Substitutions in a minibinder against 4a-hydroxytetrahydrobiopterin dehydratase

The target is 4a-hydroxytetrahydrobiopterin dehydratase from a Gammaproteobacteria bacterium.

Target sequence: MNENWVERKRPIRLERRIEFDDYEQTREFLDQAADLSEAESYYPDLSFSRTHVSVALHVQEGKKKIGKKILRFAELMDAIVPSLHKLDGTSEIVGK

Starting binder sequence: QNEFIFTIRNEGGESKEEILEIVKEFFEENAAPDPELREDFEKALELALIFLNRGYTRVEIRQ

Predicted complex (target, then binder):
């Protein structure tokens, strides 16, 4: 299971908050996340500022639980983070 | 503290023109008076515009 993400309800979703050292890392993450979204035909909700991104992966229409497509997307998105810098969103840290 | 948080979603159904007008009004009222806030806002806006071209139809901004 992916420990970087927190499962939430109302609505059902996976969430991760990622902190970056500077704007350039944040922008590069978002550029790669946009490319990933197009490649996978899946568009997460994103909140961001100059040094953080919060991602919400909602279940798709008609689904009642987190499915394999969303879990795969979360893994692919996690892979972007080490290539930039090591501020993975281990849950305790992201909540701040 | 004095940062702008952009939230983008692929729901909402706003036209691109409506979104750009909302963003412009927010910028003029909240960022334009201070050069540091202008730069911060403009950098985040560049990212939002990329997502608007990729099927996102809603942008919300908060301080």
């Amino acid at each position: 299971m992916n420990e970087n993400w927190v499962e939430r309800k109302r609505p059902i979703r996976l969430e991760r908050r990622i902190e970056f050292d500077d704007y350039e890392q944040t922008r590069e993450f978002l550029d790669q996340a946009a490319d990933l979204s197009e490649a996978e035909s899946y568009y997460p909700d994103l909140s961001f500022s100059r040094t953080h991104v919060s991602v919400a992966l909602h279940v798709q229409e008609g689904k009642k639980k987190i499915g394999k497509k969303i879990l795969r997307f979360a893994e692919l998105m996690d892979a972007i983070v080490p290539s930039l810098h090591k501020l993975d969103g281990t849950s305790e840290i992201v909540g701040k | 503290q004095n940062e702008f948080i952009f939230t983008i979603r692929n729901e909402g159904g706003e036209s691109k023109e409506e979104i750009l007008e909302i963003v412009k009004e927010f910028f003029e009222e909240n960022a334009a008076p201070d050069p540091e806030l202008r730069e911060d806002f403009e950098k985040a806006l560049e990212l939002a515009l990329i997502f608007l071209n990729r099927g996102y139809t809603r942008v919300e901004i908060r301080q």

All structures here are computer models, and all outcomes are predicted from them rather than measured.

1. What do F4Y, I5Q and R54N do together? Binder Phe4 grazes target Phe48 and Ser49, Ile5 rests on target His52, and Arg54 hydrogen-bonds to the target's Ala34 backbone and forms salt bridges with Asp35 and Glu38. The variant ranks far lower than the starting design, the initial baseline. No reliable binding arrangement emerges. Losing the salt bridges may contribute, but no substitution is isolated.

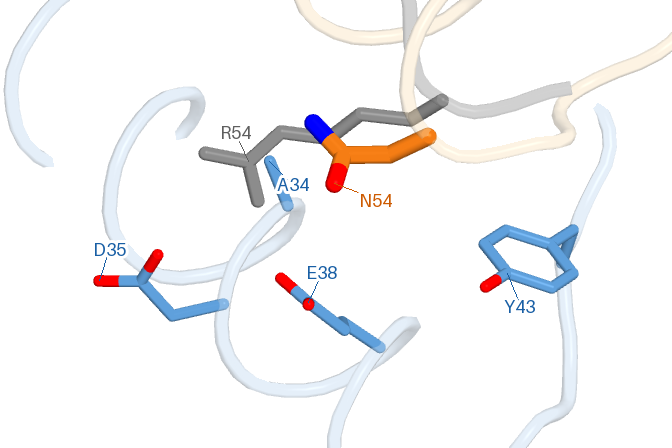
R54N near target Ala34, Asp35 and Glu38, with the old side chain gray, the new one orange and target residues blue. Only one of the repeated predictions is pictured each time, with dashes for its possible hydrogen bonds; some don't hold up in repeat predictions, and the text doesn't count them.

2. What follows from Y56F, in a binder loop where Tyr56 lies against target Tyr43 and hydrogen-bonds to the Pro44 backbone? The modelled interface deteriorates. Phe56 still meets Tyr43 but lacks the hydroxyl for that bond, a plausible cost here. Binder Arg54 also loses its bond to the target backbone.

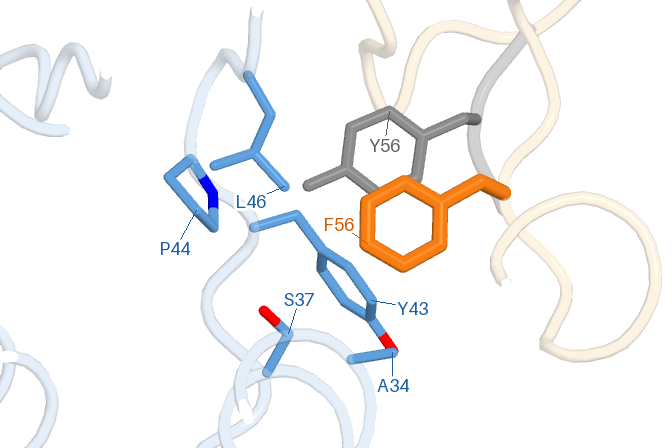
Y56F beside target Tyr43 and Pro44.

3. How do K43H, E46I and Y56I fare? On binder helix 2, Lys43 leans on target Tyr23 and Glu46 skims it, while loop residue Tyr56 engages target Tyr43 and Pro44. By the model, binding becomes much less likely. The binder cannot be placed with confidence, perhaps because two separate patches change at once.

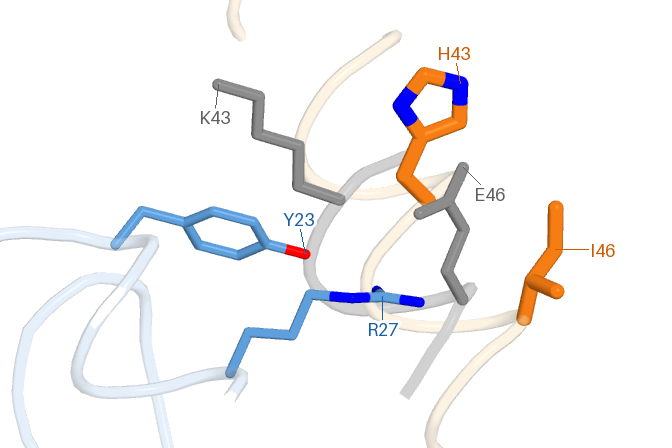
K43H and E46I, overlaid on the baseline's pose, near target Tyr23 and Arg27.

4. What happens with A44L, where the helix 2 alanine only brushes target Phe48? The modelled interface improves greatly, and this becomes the baseline. Leu44 sits against target Phe48 and Ser49, probably filling space that a methyl group cannot.

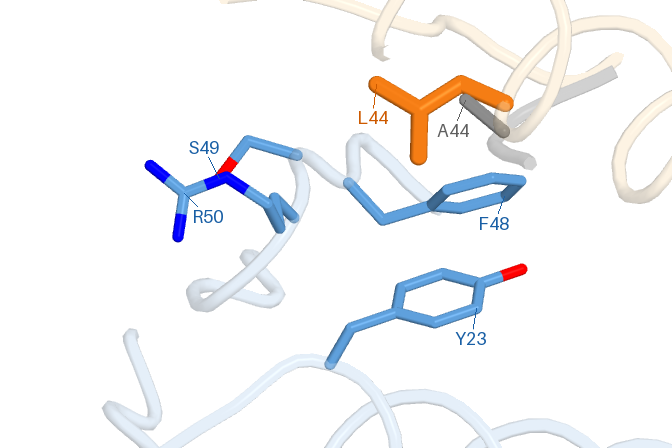
A44L beside target Phe48 and Ser49.

5. How does Y56L compare, given that binder Tyr56 now hydrogen-bonds to target Ser37 and touches Tyr43, Pro44 and Leu46? It ranks lower. Leu56 makes no lasting target contact, suggesting that this patch suits a broad aromatic ring better than a branched chain.

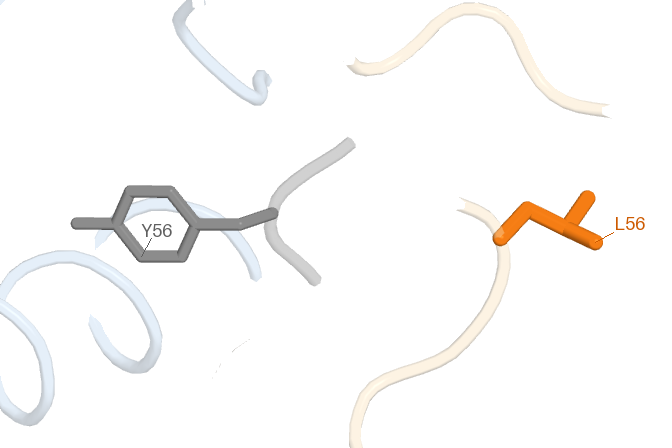
Y56L, with the old binder overlaid on the new pose.

6. What comes of L44K, R58K and I61F? Binder Leu44 contacts target Phe48 and Ser49; on binder strand 2, Arg58 pairs with target Asp45 and Ile61 meets target Phe48. The design ranks higher, and all three substitutions carry forward. Positions 58 and 61 disengage, while Lys44 spans target Tyr23, Phe48, Ser49 and Arg50, and binder Glu3 gains a bond to the Arg50 backbone. Lysine's reach may outweigh repulsion from Arg50, though this trial cannot assign credit.

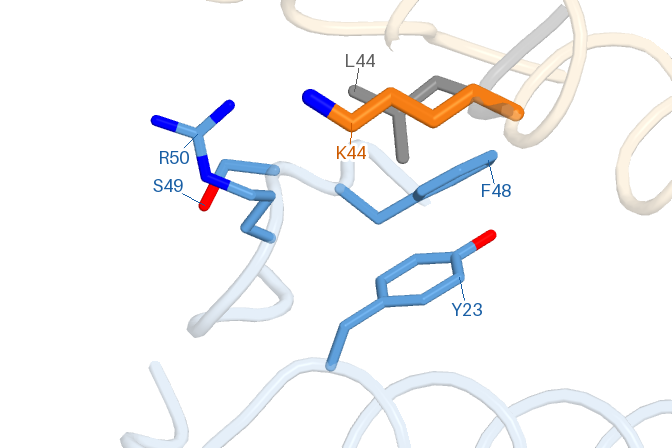
L44K among target Tyr23, Phe48, Ser49 and Arg50.

7. Where do I5L, N10S and Y56P leave the design? Binder Ile5 lightly touches target Ser47 through Ser49, binder Asn10 and Tyr56 meet target Tyr43, and Tyr56 bonds to the target's Pro44 backbone. It ranks far lower. Leu5 and Ser10 hold no stable contact, and Pro56 keeps only Tyr43. A thinner grip around Tyr43 and proline's backbone constraint are possible causes.

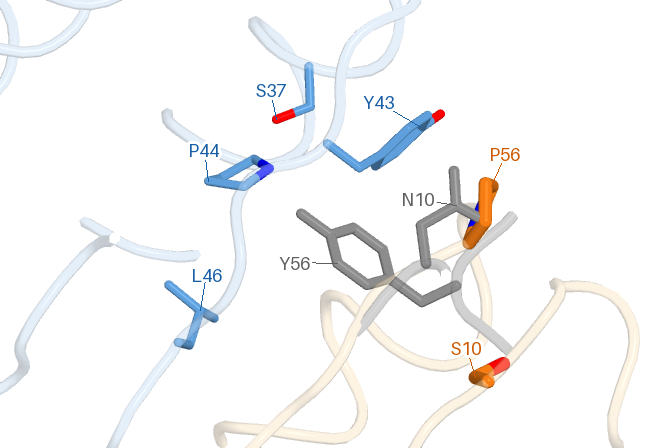
Y56P and N10S near target Tyr43 and Pro44.

8. What is the effect of I8V, F51L and Y56F? On binder strand 1, Ile8 pairs backbones with target Leu46. Binder Phe51 covers target Leu30, Ala34 and Leu46, and Tyr56 engages target Tyr43 and Pro44. The model finds binding less likely. The binder shifts, Val8 disengages and Leu51 retains only Leu30, although Phe56 reaches additional residues. The smaller side chains at 8 and 51 may underfill this hydrophobic surface.

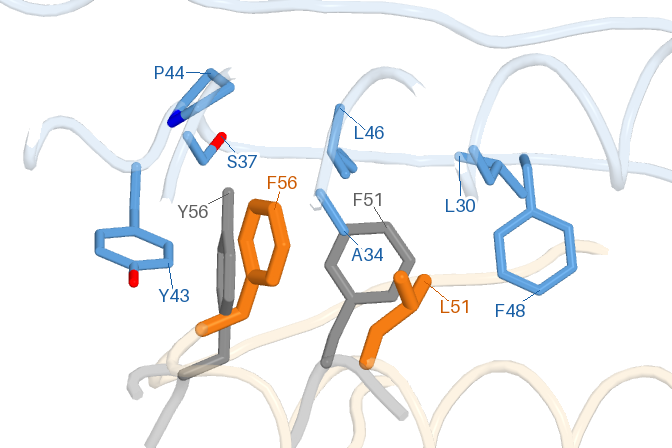
Y56F and F51L with target Leu30, Ala34, Tyr43 and Leu46.

9. What about I5L, K44E and A48L? Binder Ile5 and Ala48 both graze target Phe48, while Lys44 touches target Tyr23 and Phe48 through Arg50. The modelled interface deteriorates sharply. Leu5 settles on target Ser47 and Phe48, Leu48 stays marginal, and Glu44 keeps only Ser49 and Arg50. Any attraction between Glu44 and Arg50 apparently fails to offset the other changes.

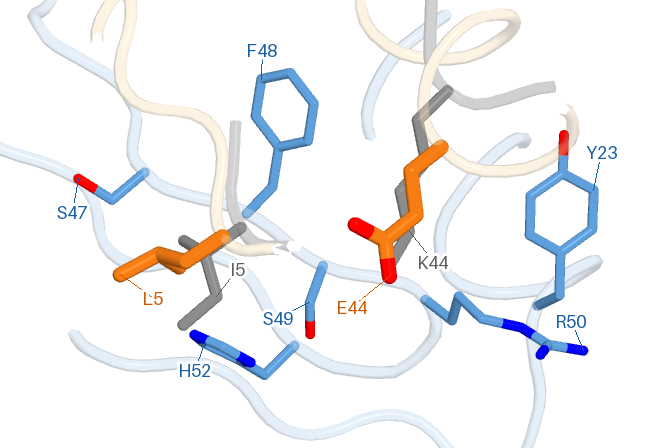
K44E and I5L near target Ser47, Phe48, Ser49 and Arg50.

10. Does K43Q matter, when binder Lys43 rests on target Tyr23 and hydrogen-bonds to it through its own backbone? The variant ranks far lower. Gln43 still touches Tyr23, but the bond disappears, as does binder Lys44's contact with that ring. Since glutamine has the same backbone, the effect may be indirect, through how the helix sits.

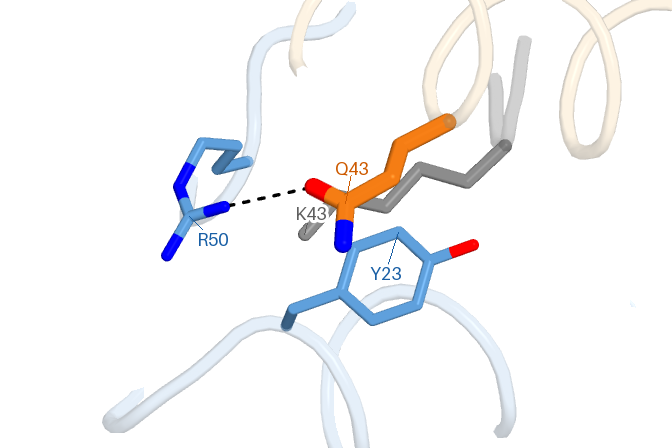
K43Q with target Tyr23 and Arg50.

11. How does the binder respond to N2D, N10I and K44L? Its Asn2 skims target Arg50, its Asn10 meets target Tyr43, and its Lys44 reaches target Tyr23 and Phe48 through Arg50. Predicted binding becomes far less likely. No dependable pose is found, so contacts cannot show which substitution is responsible.

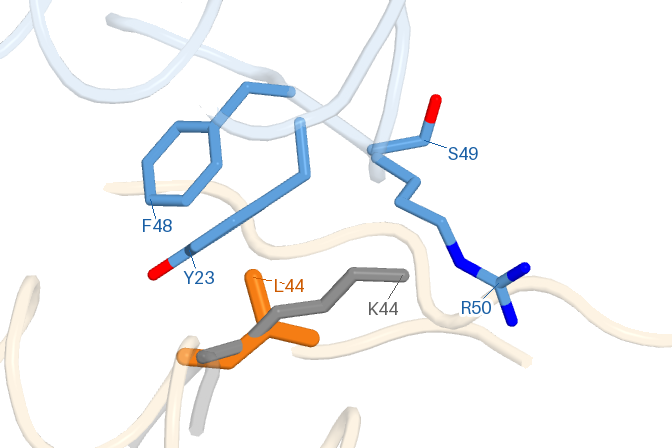
K44L near target Tyr23, Phe48, Ser49 and Arg50.

12. What results from E3P, F6E and R9A? Binder Glu3 bonds to the target's Arg50 backbone; on strand 1, Phe6 lies against target Phe48 and pairs backbones with it, and Arg9 forms a salt bridge with target Asp45. The design falls far below the baseline, with no trustworthy placement. Putting a charge beside Phe48 while removing a salt bridge plausibly undermines the strand pairing.

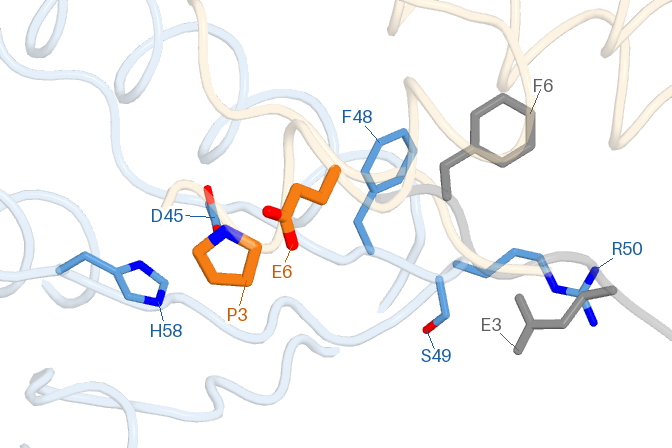
E3P and F6E, overlaid on the baseline's pose, near target Phe48, Ser49 and Arg50.

13. What does K44L do alone, replacing the lysine that contacts target Tyr23, Phe48, Ser49 and Arg50? The modelled interface deteriorates. Leu44 keeps only Ser49 and Arg50, and binder Glu3 lets go of Arg50. This supports a contribution from lysine in trial 6, probably through its longer reach.

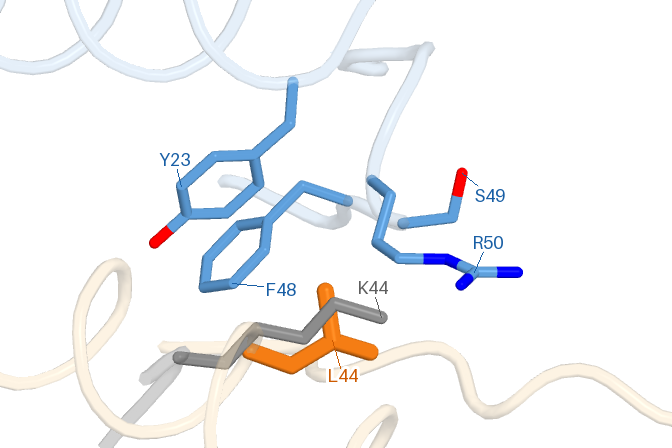
K44L beside target Tyr23, Phe48, Ser49 and Arg50.

14. How do E3L, F51Y and R54H rank? Binder Glu3 touches target Ser49 and Arg50, Phe51 covers target Leu30, Ala34 and Leu46, and Arg54 pairs with target Asp35. They rank lower. Tyr51 adds hydrogen bonds to the Leu30 and Ala34 backbones and His54 bonds to target Glu38, but Leu3 disengages and the salt bridge is gone. The new bonds seemingly do not repay the losses.

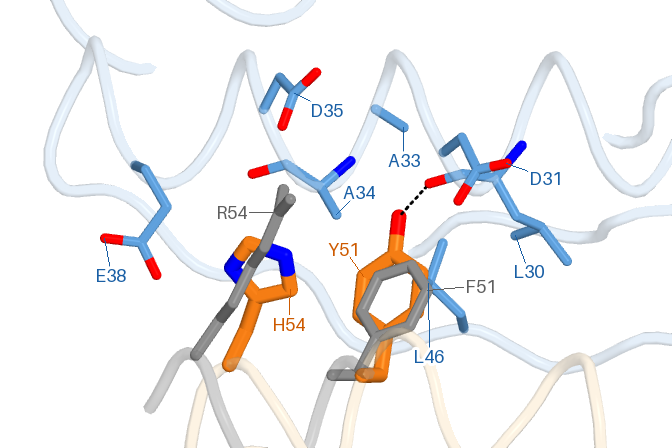
F51Y and R54H with target Leu30, Ala34, Asp35 and Glu38.

15. What does I5M do, where binder Ile5 only brushes target Ser47 through Ser49? The ranking is essentially unchanged. Met5 rests on Ser47, while binder Glu3 loses touch with Ser49. Position 5 appears peripheral enough to accept this hydrophobic exchange.

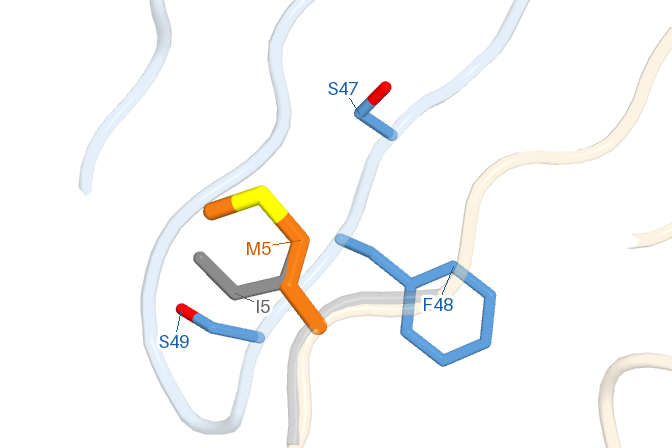
I5M beside target Ser47, Phe48 and Ser49.

16. What follows from D40E, at a helix 2 aspartate that forms a salt bridge with target Arg50? By the model, the variant is much less likely to bind. Its placement is uncertain, leaving no contacts to explain why. With charge preserved, side-chain length may be what matters.

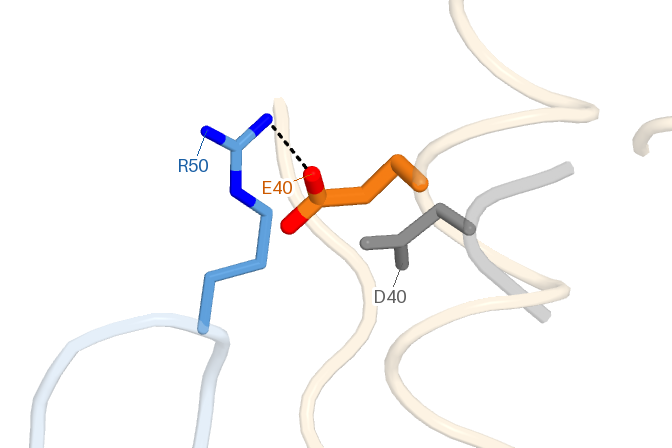
D40E with target Arg50.

17. How do I5V, I8K and R9W affect binder strand 1? Ile5 grazes target Ser47 through Ser49, Ile8 pairs with target Leu46, and Arg9 bridges to target Asp45. The modelled interface deteriorates greatly. The binder moves, Val5 just reaches Leu46, and neither Lys8 nor Trp9 holds the target. Charge at a hydrophobic position and the missing salt bridge could both contribute.

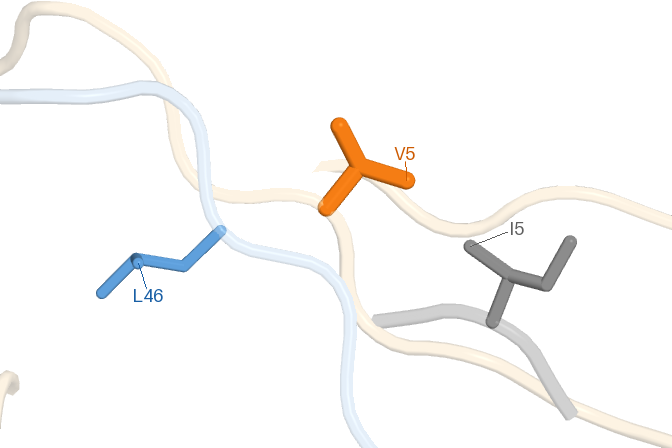
I5V near target Leu46, with the old binder overlaid on the new pose.

18. What happens with N10A, K44L and F51L? Binder Asn10 meets target Tyr43, Lys44 spans target Tyr23 and Phe48 through Arg50, and Phe51 covers target Leu30, Ala34 and Leu46. The variant ranks lower. In a shifted pose, Ala10 disengages, Leu44 misses Tyr23 and Leu51 trades Ala34 for Phe48. K44L is unfavorable alone, so the others' share is unclear.

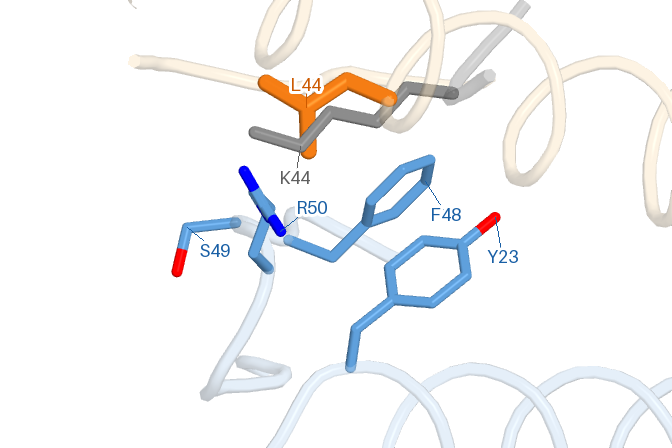
K44L among target Tyr23, Phe48, Ser49 and Arg50.

19. What do E11R, P33S and Y56F do in the binder's loops? Glu11 sits near the likewise negative target Asp45, Pro33 has no regular target contact, and Tyr56 touches target Tyr43 and bonds to the Pro44 backbone. The design ranks higher and becomes the baseline. Arg11 and Ser33 make no lasting contact, Phe56 nestles against target Ser37, Tyr43, Pro44 and Leu46, and binder Glu3 gains a salt bridge with target Arg50. Relief of repulsion near Asp45 may help. Y56F alone ranks lower in trial 2, so it may be suited to this background or merely tolerated.

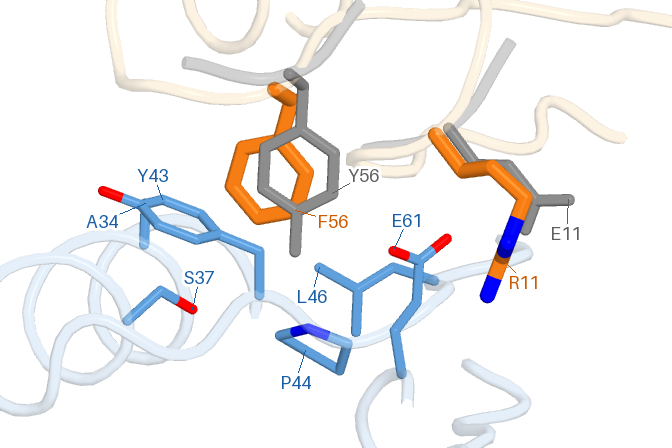
Y56F and E11R with target Ser37, Tyr43, Pro44, Leu46 and Glu61.

The best design ranks far higher than the start, has a confidently predicted interface, and carries E11R, P33S, A44K, Y56F, R58K and I61F.

Final binder sequence: QNEFIFTIRNRGGESKEEILEIVKEFFEENAASDPELREDFEKKLELALIFLNRGFTKVEFRQ

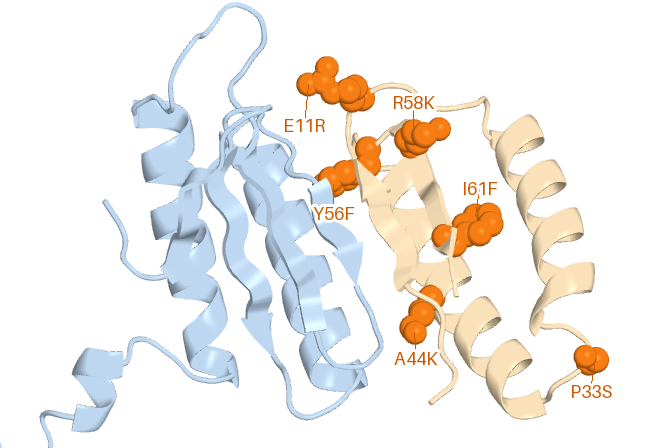
The whole final complex, with the target pale blue, the binder pale orange and side chains that differ from the start as orange spheres.

The predictions favor a binder that lays a strand along the target's strand and a helix across the neighboring hydrophobic surface. On the binder strand, hydrophobic Phe6 and Ile8 pair with target Phe48 and Leu46, Thr7 bonds to target Ser47, and positive Arg9 meets target Asp45. On the binder helix, Leu47 and aromatic Phe51 cover the area around target Leu30. At the edges, binder Glu3 pairs with target Arg50, binder Asn10 touches target Tyr43, and binder Arg54 bridges to target Asp35 and Glu38.

Single substitutions give the clearest predicted preferences in the binder: short, acidic Asp40, lysine at 43 and 44, and an aromatic ring at 56. Combined substitutions suggest, less firmly, avoiding charge at binder positions 6 and 8, a smaller side chain at 51, an acid near target Asp45, and loss of the salt bridges at 9 and 54.